# Designing an antibody against ribonuclease VapC

Target, ribonuclease VapC from Actinomycetes: MIYLDSCALVKLVITEQETAALLARLRGHDEEVVTSELALTEVIRVVRRSCYTAQRELRVEPAVLDQRLTAAAEVLDRVDQLVVDTDTLLRAGMFADDPHLGSLDAIHLVCALEIGPDLASFITYDRALAKAAADRGIPVEQPH

Starting antibody Fv: VH: EVQLVQSGPELKKPGASVKVSCKASGYTFTDYGMNWVRQAPGQGLEWMGWILPRFGIPTYADDFKGRFVFSLDTSVSTAYLQISSLKAEDTAVYYCERRRPGGNWGQGTLVTVSS VL: DIQVTQSPSSLSASVGDRVTITCITSTDLVFGANWYQQKPGKVPKLLISGYPRLQPGVPSRFSGSGSGTDFTLTISSLQPEDVATYYCLQQGLTVFTFGQGTKVEIK

Predicted complex (target, then binder):
């Protein structure tokens, strides 16, 4: 399995300089691509915010917002979402290795740890999450 | 077992409308997107677009923006394709396919448009 | 929408021959190609998904590969039951596009 966090998934919705490299990496393996149920909220929220100014004014035509939300839904449909149950949330809250690791990052990390030996790669562009994953021996990648 | 059962063949005149149904069973309908694919007689496959039951959001390929409408009734696990202002060139077999994993196809619905 | 060119449009080969079908896209911003087989009067059958993942029950003589914008279906040793039309479906970021199809026949 290849685990993508929400920042990696957003690169498949909003084309950035890493998007082509990320797609090439996903094409290069026959591994199943997975994420957390948390991504259902995070990806859609990030994409929505990208269409607004800091003053909460819409900075794109309404049709462009609809297109980007459709693209987010498309990407989320391509990947399986690992369940975030009470046990996952408790383990994420009790994660001791980095007391400054944010709650959302901790949930992603615990979801990835729950895959166990079937985890071939953990793809994130967040430095804190990448370090926390690497400290647990998770193979971390940042295709670029 | 995953099954997609489509409505029966339709014979229509130009200018009429048609609504093709695709009833899903054997899985959670709202968890998977539904593709629509057209095949005109003797021609290749054309991806028309898809709809996400979880979000109710359709996406259309460029050639299918306008007269083609995807919709859902989640209470009966059914996807619909509606074609308005039918033209002779709309004569084709119309397939539904569960987007992920691919390979779960409806049996196809022949729509014939002739004067 | 992305543009997809599938080649050849038809081919004729002998039993046991190696057959190669190509699918070229207008962009490398794609998830990869699905490959479908369709026999006359039948619904299409998925052979290879996303990237070269062989589907359950599909013979191992079928394989897929891809790089950049170029994607390939290979039949290592053509069999009589492989007479069909083959389609690539290229998966863009928001839309998919079928290739034109390749009709495979036995000499």
């Amino acid at each position: 399995m290849i685990y993508l966090d929400s920042c990696a998934l957003v690169k498949l919705v909003i084309t950035e300089q890493e998007t082509a490299a990320l797609l090439a990496r996903l094409r290069g393996h026959d591994e199943e691509v997975v994420t957390s149920e948390l991504a259902l909220t995070e990806v859609i929220r990030v994409v929505r915010r990208s269409c607004y100014t800091a003053q909460r004014e819409l900075r794109v035509e309404p049709a462009v917002l609809d297109q980007r939300l459709t693209a987010a839904a498309e990407v989320l449909d391509r990947v399986d979402q690992l369940v975030v149950d009470t046990d996952t949330l408790l383990r994420a809250g009790m994660f001791a290795d980095d007391p400054h690791l944010g709650s959302l990052d901790a949930i992603h990390l615990v979801c990835a740890l729950e895959i166990g030996p079937d985890l071939a790669s953990f793809i994130t562009y967040d430095r804190a999450l990448a370090k926390a994953a690497a400290d647990r021996g998770i193979p971390v990648e940042q295709p670029h | 077992e995953v099954q997609l059962v489509q409505s029966g063949p339709e014979l229509k005149k130009p200018g009429a409308s048609v609504k093709v149904s695709c009833k899903a069973s054997g899985y959670t309908f709202t968890d998977y997107g539904m593709n629509w694919v057209r095949q005109a007689p003797g021609q290749g496959l054309e991806w028309m677009g898809w709809i996400l039951p979880r979000f109710g959001i359709p996406t259309y390929a460029d050639d299918f923006k306008g007269r083609f409408v995807f919709s859902l009734d989640t209470s009966v696990s059914t996807a619909y394709l509606q074609i308005s202002s039918l033209k002779a060139e709309d004569t084709a077999v119309y397939y539904c396919e569960r987007r992920r994993p691919g390979g779960n196809w409806g049996q196809g619905t022949l729509v014939t448009v002739s004067s | 929408d992305i543009q997809v060119t599938q080649s050849p449009s038809s081919l004729s080969a002998s039993v046991g021959d190696r057959v190669t079908i190509t699918c070229i896209t207008s962009t490398d911003l794609v998830f990869g190609a699905n490959w479908y087989q369709q026999k006359p009067g039948k619904v299409p059958k998925l052979l290879i998904s996303g990237y070269p993942r062989l589907q359950p029950g599909v013979p191992s003589r079928f394989s897929g590969s891809g790089s950049g914008t170029d994607f390939t279906l290979t039949i290592s040793s053509l069999q009589p039951e492989d007479v069909a039309t083959y389609y690539c479906l290229q998966q863009g970021l928001t839309v998919f596009t079928f290739g034109q199809g390749t009709k495979v026949e036995i000499k």

The site centres on the target's helical stretch from L69 to R78, together with V79 to Q81 and a flank from L23 to V33. All structures and binding effects here are model predictions, not experimental findings.

Each chain is numbered sequentially, without an antibody scheme. Antibody residues are marked heavy-chain or light-chain; their contact partners belong to the target. Each trial alters the reference, the best design so far.

## Trial 1

Problem: The starting antibody has no reliable pose to give contacts. How does heavy-chain P58→Y / light-chain L29→F / light-chain Y51→D bind by comparison?

Solution: It is predicted to bind more tightly and becomes the reference. The phenylalanine grazes L23, the aspartate grazes R27 and H29, and the tyrosine finds no lasting partner. Such light contacts do not explain the gain.

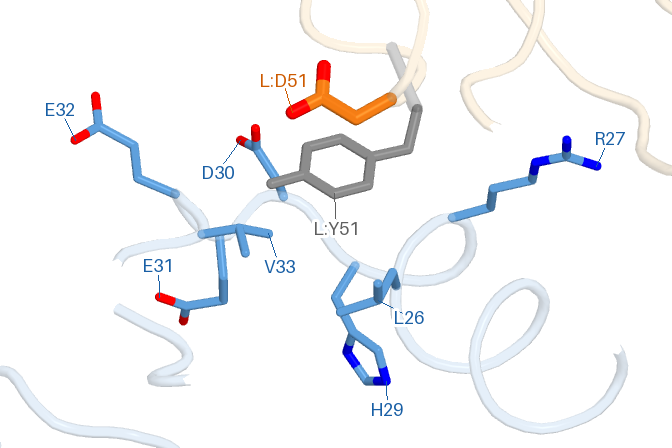
Light-chain Y51→D near target R27 and H29, with the old side chain gray, the new one orange and the target blue. The close-ups each come from a single predicted structure, whose polar contacts are dashed; some don't hold up in repeat predictions, and the text doesn't count them.

## Trial 2

Problem: Heavy-chain F55, in CDR-H2, rests against L40, I44, A73 and L76. What is the net effect of F55→L?

Solution: A large predicted loss, with no reliable pose. Leucine is also hydrophobic, so this patch probably needs the ring's size or shape.

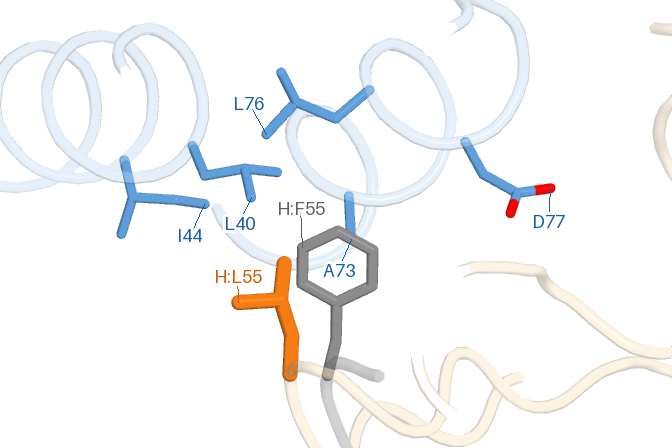
Heavy-chain F55→L beside target L40, I44, A73 and L76.

## Trial 3

Problem: Heavy-chain I57 touches T70; heavy-chain R100 contacts D77 to V79 and salt-bridges D80. Light-chain D51 grazes R27 and H29; light-chain F96 touches E74 and R78. Does heavy-chain I57→L / R100→G with light-chain D51→P / F96→S at least match the reference?

Solution: No, it is predicted to fall far short, and no dependable pose remains. Removing two large contacting side chains may be responsible.

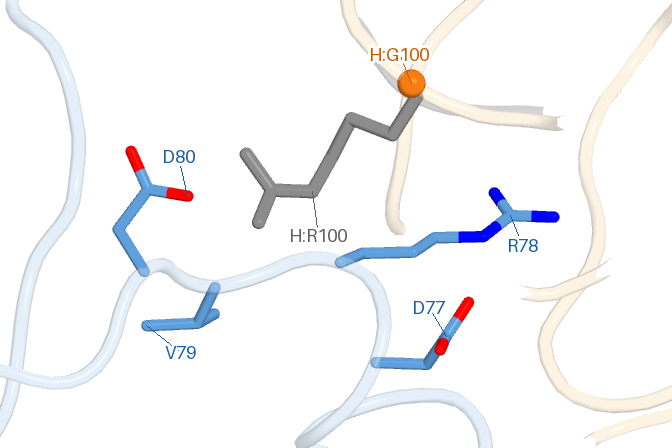
Heavy-chain R100→G beside target D77 to D80.

## Trial 4

Problem: Light-chain D51, in CDR-L2, only brushes R27 and H29. Describe how D51→F binds.

Solution: More tightly, the model predicts, and it becomes the reference. The ring packs against L26, V33 and R78, while its backbone hydrogen-bonds to R78. Light-chain F31 and L93 also reach L12 and A71, respectively. This largely nonpolar spot probably suits a ring better than a charge.

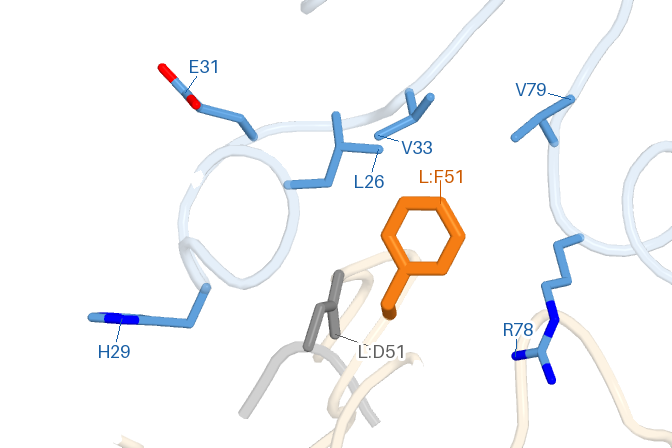
Light-chain D51→F beside target L26, V33 and R78.

## Trial 5

Problem: Heavy-chain R100 holds D77 to D80, while heavy-chain P101 has no steady partner. Light-chain F29 touches T15, T19, A20 and L23; light-chain F96 touches R78. What is the net effect of heavy-chain R100→K / P101→K with light-chain F29→P / F96→H?

Solution: A predicted gain, giving a new reference. Both lysines salt-bridge D80, the histidine hydrogen-bonds to E74 and R78, and the proline's backbone bonds to R27. Light-chain D28 also pairs with R27. These polar links plausibly outweigh lost packing, though no single swap can take the credit.

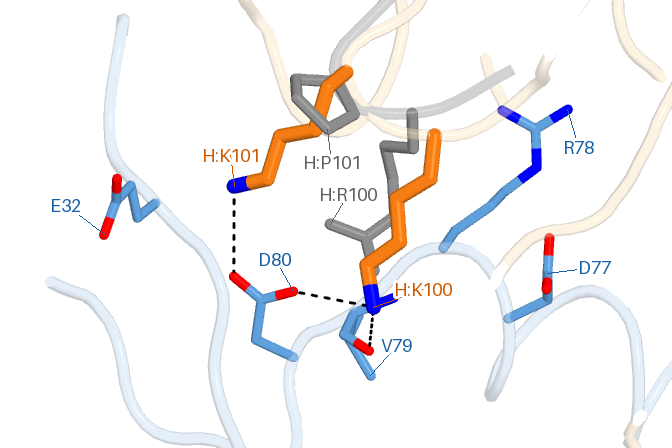
Heavy-chain R100→K / P101→K near target V79 and D80.

## Trial 6

Problem: Heavy-chain K100 bonds to V79 and D80, heavy-chain G102 has no steady partner, and light-chain F51 nestles among L26, V33, R78 and V79. Does heavy-chain K100→G / G102→R with light-chain F51→Y at least match the reference?

Solution: No, it is predicted to fall short. Neither new heavy-chain residue holds the target, and the tyrosine touches only L26 and R27. The missing salt bridge and a poorly accommodated hydroxyl could both contribute.

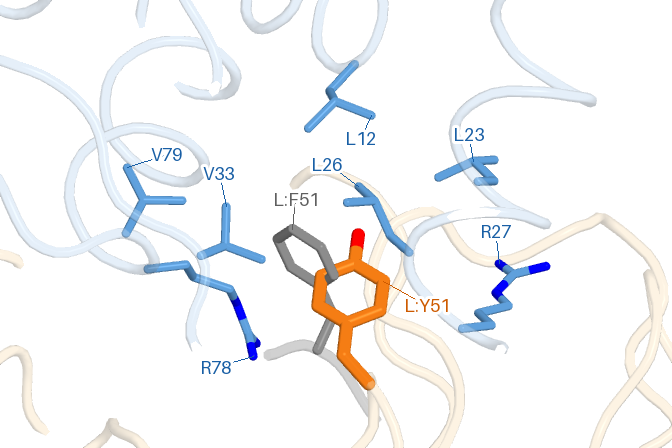
Light-chain F51→Y near target L26, R27, V33 and R78.

## Trial 7

Problem: Heavy-chain K100 bonds to V79 and D80, light-chain V30 contacts L23 and R27, and light-chain H96 bonds to E74 and R78. Describe how heavy-chain K100→W with light-chain V30→A / H96→L binds.

Solution: Far more weakly, by prediction. Tryptophan contacts R78 and D80 but cannot form a salt bridge, alanine merely skims its partners, and leucine loses both hydrogen bonds. Nonpolar side chains seem poor substitutes for these polar links.

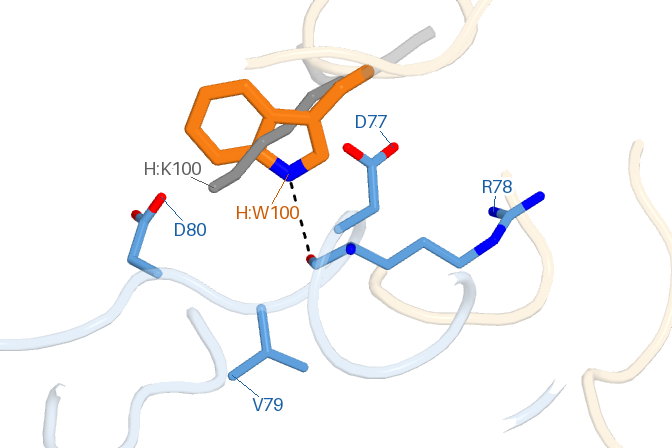
Heavy-chain K100→W beside target R78 and D80.

## Trial 8

Problem: Heavy-chain R99 salt-bridges E74 and D77 but lies near the like-charged R78. Light-chain G32 grazes R27; light-chain R53 touches H29 and D30. What is the net effect of heavy-chain R99→H with light-chain G32→A / R53→Y?

Solution: Essentially none is predicted, so the reference stays. Histidine gives up the salt bridges, alanine still grazes R27, and tyrosine packs against R78. Reduced repulsion and new packing may offset the loss.

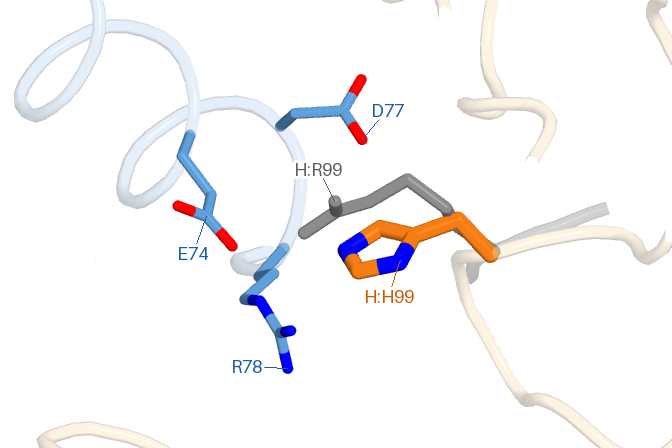
Heavy-chain R99→H near target E74, D77 and R78.

## Trial 9

Problem: Light-chain G32, in CDR-L1, brushes R27. Does G32→Q at least match the reference?

Solution: No, it is predicted to fall far short. Glutamine presses against R27, while heavy-chain R99 loses its bridge to D77 and light-chain F51 its bond to R78. The added bulk probably shifts the interface.

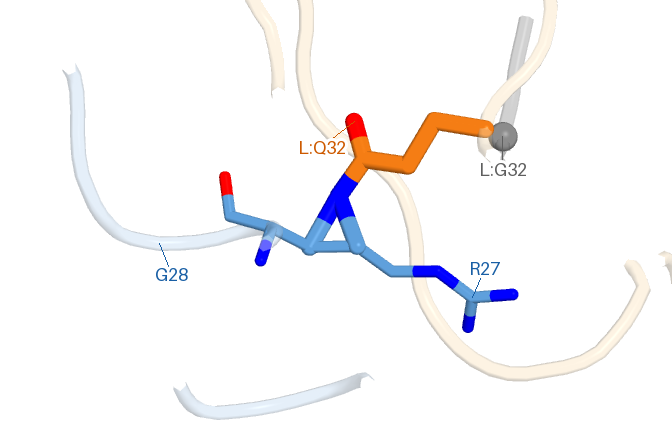
Light-chain G32→Q beside target R27 and G28.

## Trial 10

Problem: Heavy-chain R54 bonds to Q81, heavy-chain R99 to E74 and D77, and heavy-chain K101 to D80. Light-chain V30 contacts L23 and R27. Describe how heavy-chain R54→F / R99→K / K101→H with light-chain V30→L binds.

Solution: Far more weakly in the model, which finds no reliable pose. Disturbing several polar links together may be too much, but the culprit cannot be isolated.

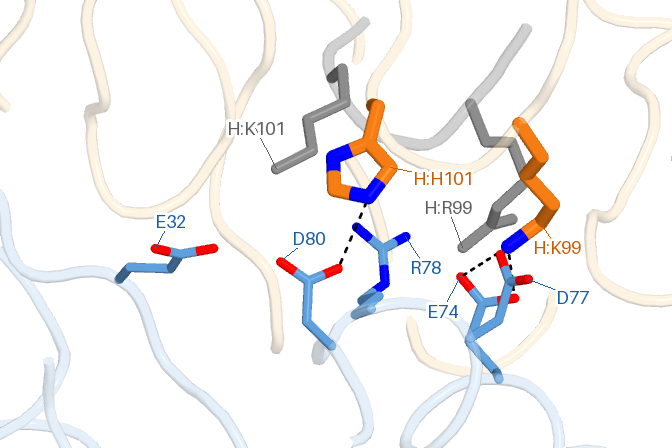
Heavy-chain R99→K / K101→H near target E74, D77 and D80.

## Trial 11

Problem: Heavy-chain K101, in CDR-H3, salt-bridges D80. What is the net effect of K101→N?

Solution: Predicted binding is about unchanged, and the reference stays. Asparagine makes no lasting contact, so this bridge looks dispensable, perhaps because heavy-chain K100 already pairs with D80.

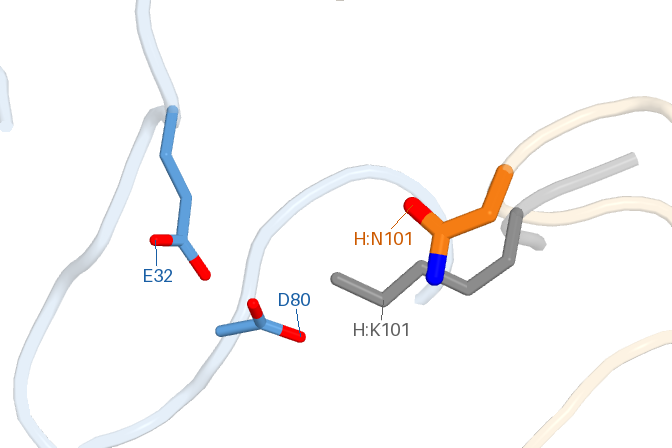
Heavy-chain K101→N near target E32 and D80.

## Trial 12

Problem: Heavy-chain K100 and K101 both pair with D80. Light-chain P29 bonds to R27; light-chain T94 touches T70 and A71 and bonds to E74. Does heavy-chain K100→G / K101→P with light-chain P29→L / T94→I at least match the reference?

Solution: No, it is predicted to fall far short. Leucine keeps the backbone bond to R27, but both D80 bridges vanish and isoleucine touches only Q67. Losing these holds together probably loosens the fit.

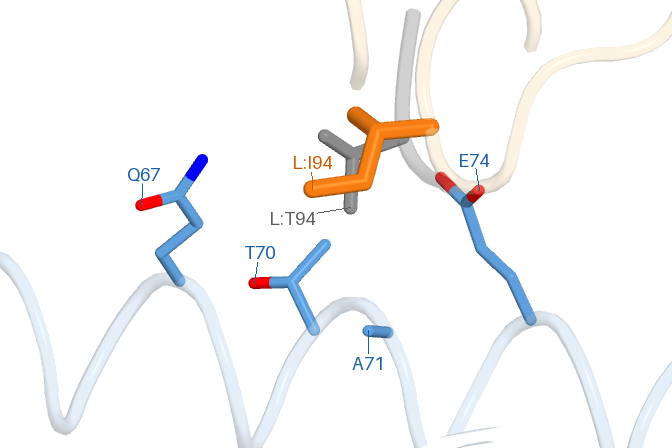
Light-chain T94→I near target Q67, T70, A71 and E74.

## Trial 13

Problem: Heavy-chain Y32 grazes D77, and heavy-chain R99 bridges E74 and D77. Light-chain G32 grazes R27; light-chain P52 touches R78. Describe how heavy-chain Y32→L / R99→Y with light-chain G32→R / P52→L binds.

Solution: It is predicted to bind far more weakly, with no settled pose. Crowding at light-chain 32 is one suspect, as with glutamine, and arginine also brings a like charge toward R27.

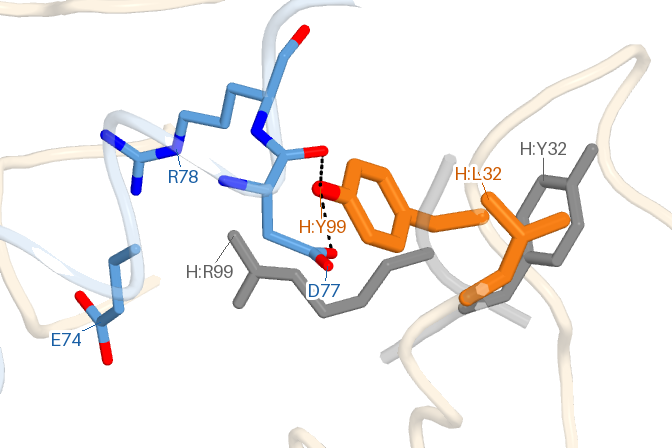
Heavy-chain R99→Y / Y32→L near target E74, D77 and R78.

## Trial 14

Problem: Heavy-chain L52 touches A73 and D77. Light-chain F51 sits among L26, V33, R78 and V79; light-chain T94 contacts T70, A71 and E74. What is the net effect of heavy-chain L52→Y with light-chain F51→L / T94→M?

Solution: A large predicted loss. Tyrosine and methionine retain the old contacts, but leucine reaches only L26 and R27. That makes the missing ring the likeliest cause, though it is not tested alone.

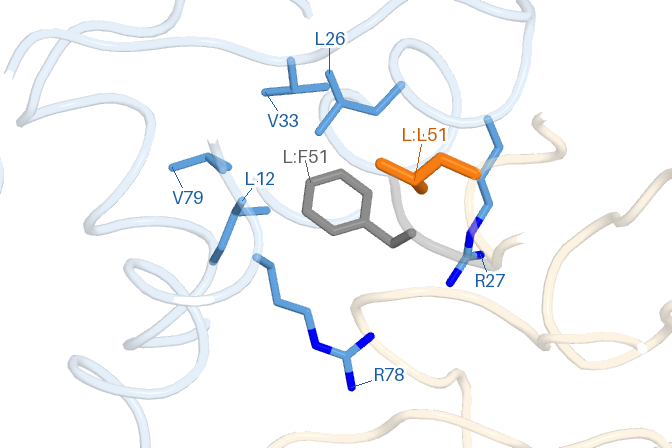
Light-chain F51→L near target L26, R27, V33 and R78.

## Trial 15

Problem: Heavy-chain R54 bonds to Q81, heavy-chain K100 bonds to V79 and D80, and light-chain F51 lies against L26, V33, R78 and V79. Does heavy-chain R54→K / K100→G with light-chain F51→Y at least match the reference?

Solution: No, predicted binding falls short. Lysine preserves the Q81 bond, but glycine loses its partners and tyrosine again touches only L26 and R27. The two swaps shared with trial 6 probably explain the decline.

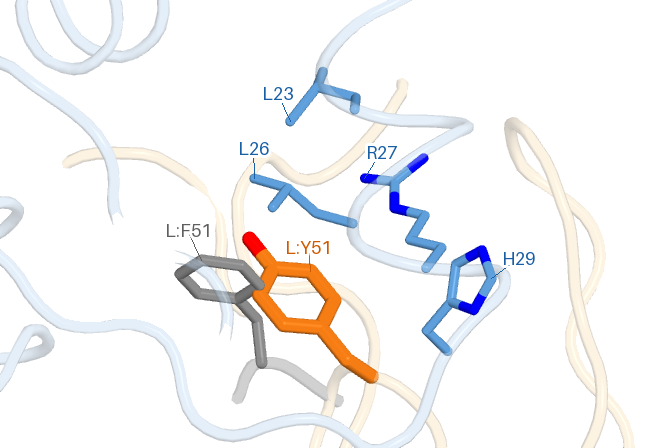
Light-chain F51→Y near target L26 and R27, with the old binder laid onto the new pose.

## Trial 16

Problem: Heavy-chain W50 touches T70 and E74, and heavy-chain I57 touches T70. Light-chain G50 grazes R27; light-chain R53 touches H29 and D30. Describe how heavy-chain W50→Y / I57→L with light-chain G50→S / R53→Y binds.

Solution: About as the reference does, by prediction, so the reference stays. Both tyrosines keep the old partners, leucine makes lighter contact, and serine adds a backbone bond to G28. Light-chain T94 loses its bond to E74. Small gains and losses apparently cancel.

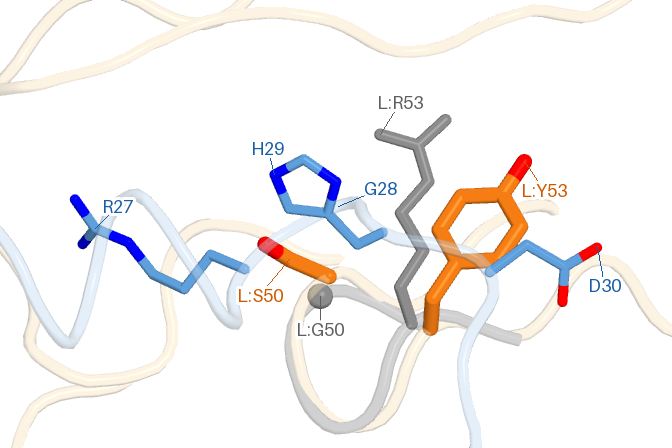
Light-chain R53→Y / G50→S near target G28, H29 and D30.

## What this target wants

The best design comes from trial 5, with a confidently modelled interface and far better predicted binding than the start. It carries heavy-chain P58→Y / R100→K / P101→K and light-chain L29→P / Y51→F / F96→H.

Final sequence: VH: EVQLVQSGPELKKPGASVKVSCKASGYTFTDYGMNWVRQAPGQGLEWMGWILPRFGIYTYADDFKGRFVFSLDTSVSTAYLQISSLKAEDTAVYYCERRKKGGNWGQGTLVTVSS VL: DIQVTQSPSSLSASVGDRVTITCITSTDPVFGANWYQQKPGKVPKLLISGFPRLQPGVPSRFSGSGSGTDFTLTISSLQPEDVATYYCLQQGLTVHTFGQGTKVEIK

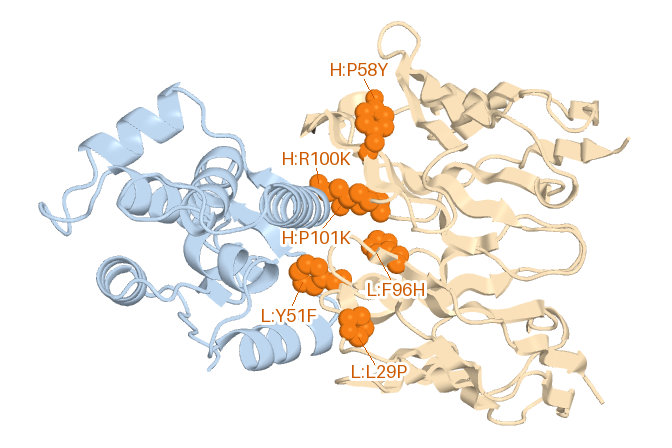
The final complex, with the target pale blue, the antibody pale orange and side chains changed from the start as orange spheres.

The predictions favor two phenylalanines, each supported by a single swap: heavy-chain F55 against I44, A73 and L76, and light-chain F51 against L26, V33, R78 and V79.

Around them, they favor a positive side chain at heavy-chain 100 for D80, a hydrogen-bonding one at light-chain 96 for E74 and R78, and threonine at light-chain 94, though these rest on combined swaps. Heavy-chain R99 pairs with E74 and D77, yet histidine is tolerated in one combination. Heavy-chain 50 and 101 and light-chain 53 also appear to allow alternatives.

The predictions argue against replacing either phenylalanine, stripping away both D80 salt bridges, or putting a bulky residue at light-chain 32, where glycine or alanine fits beside R27.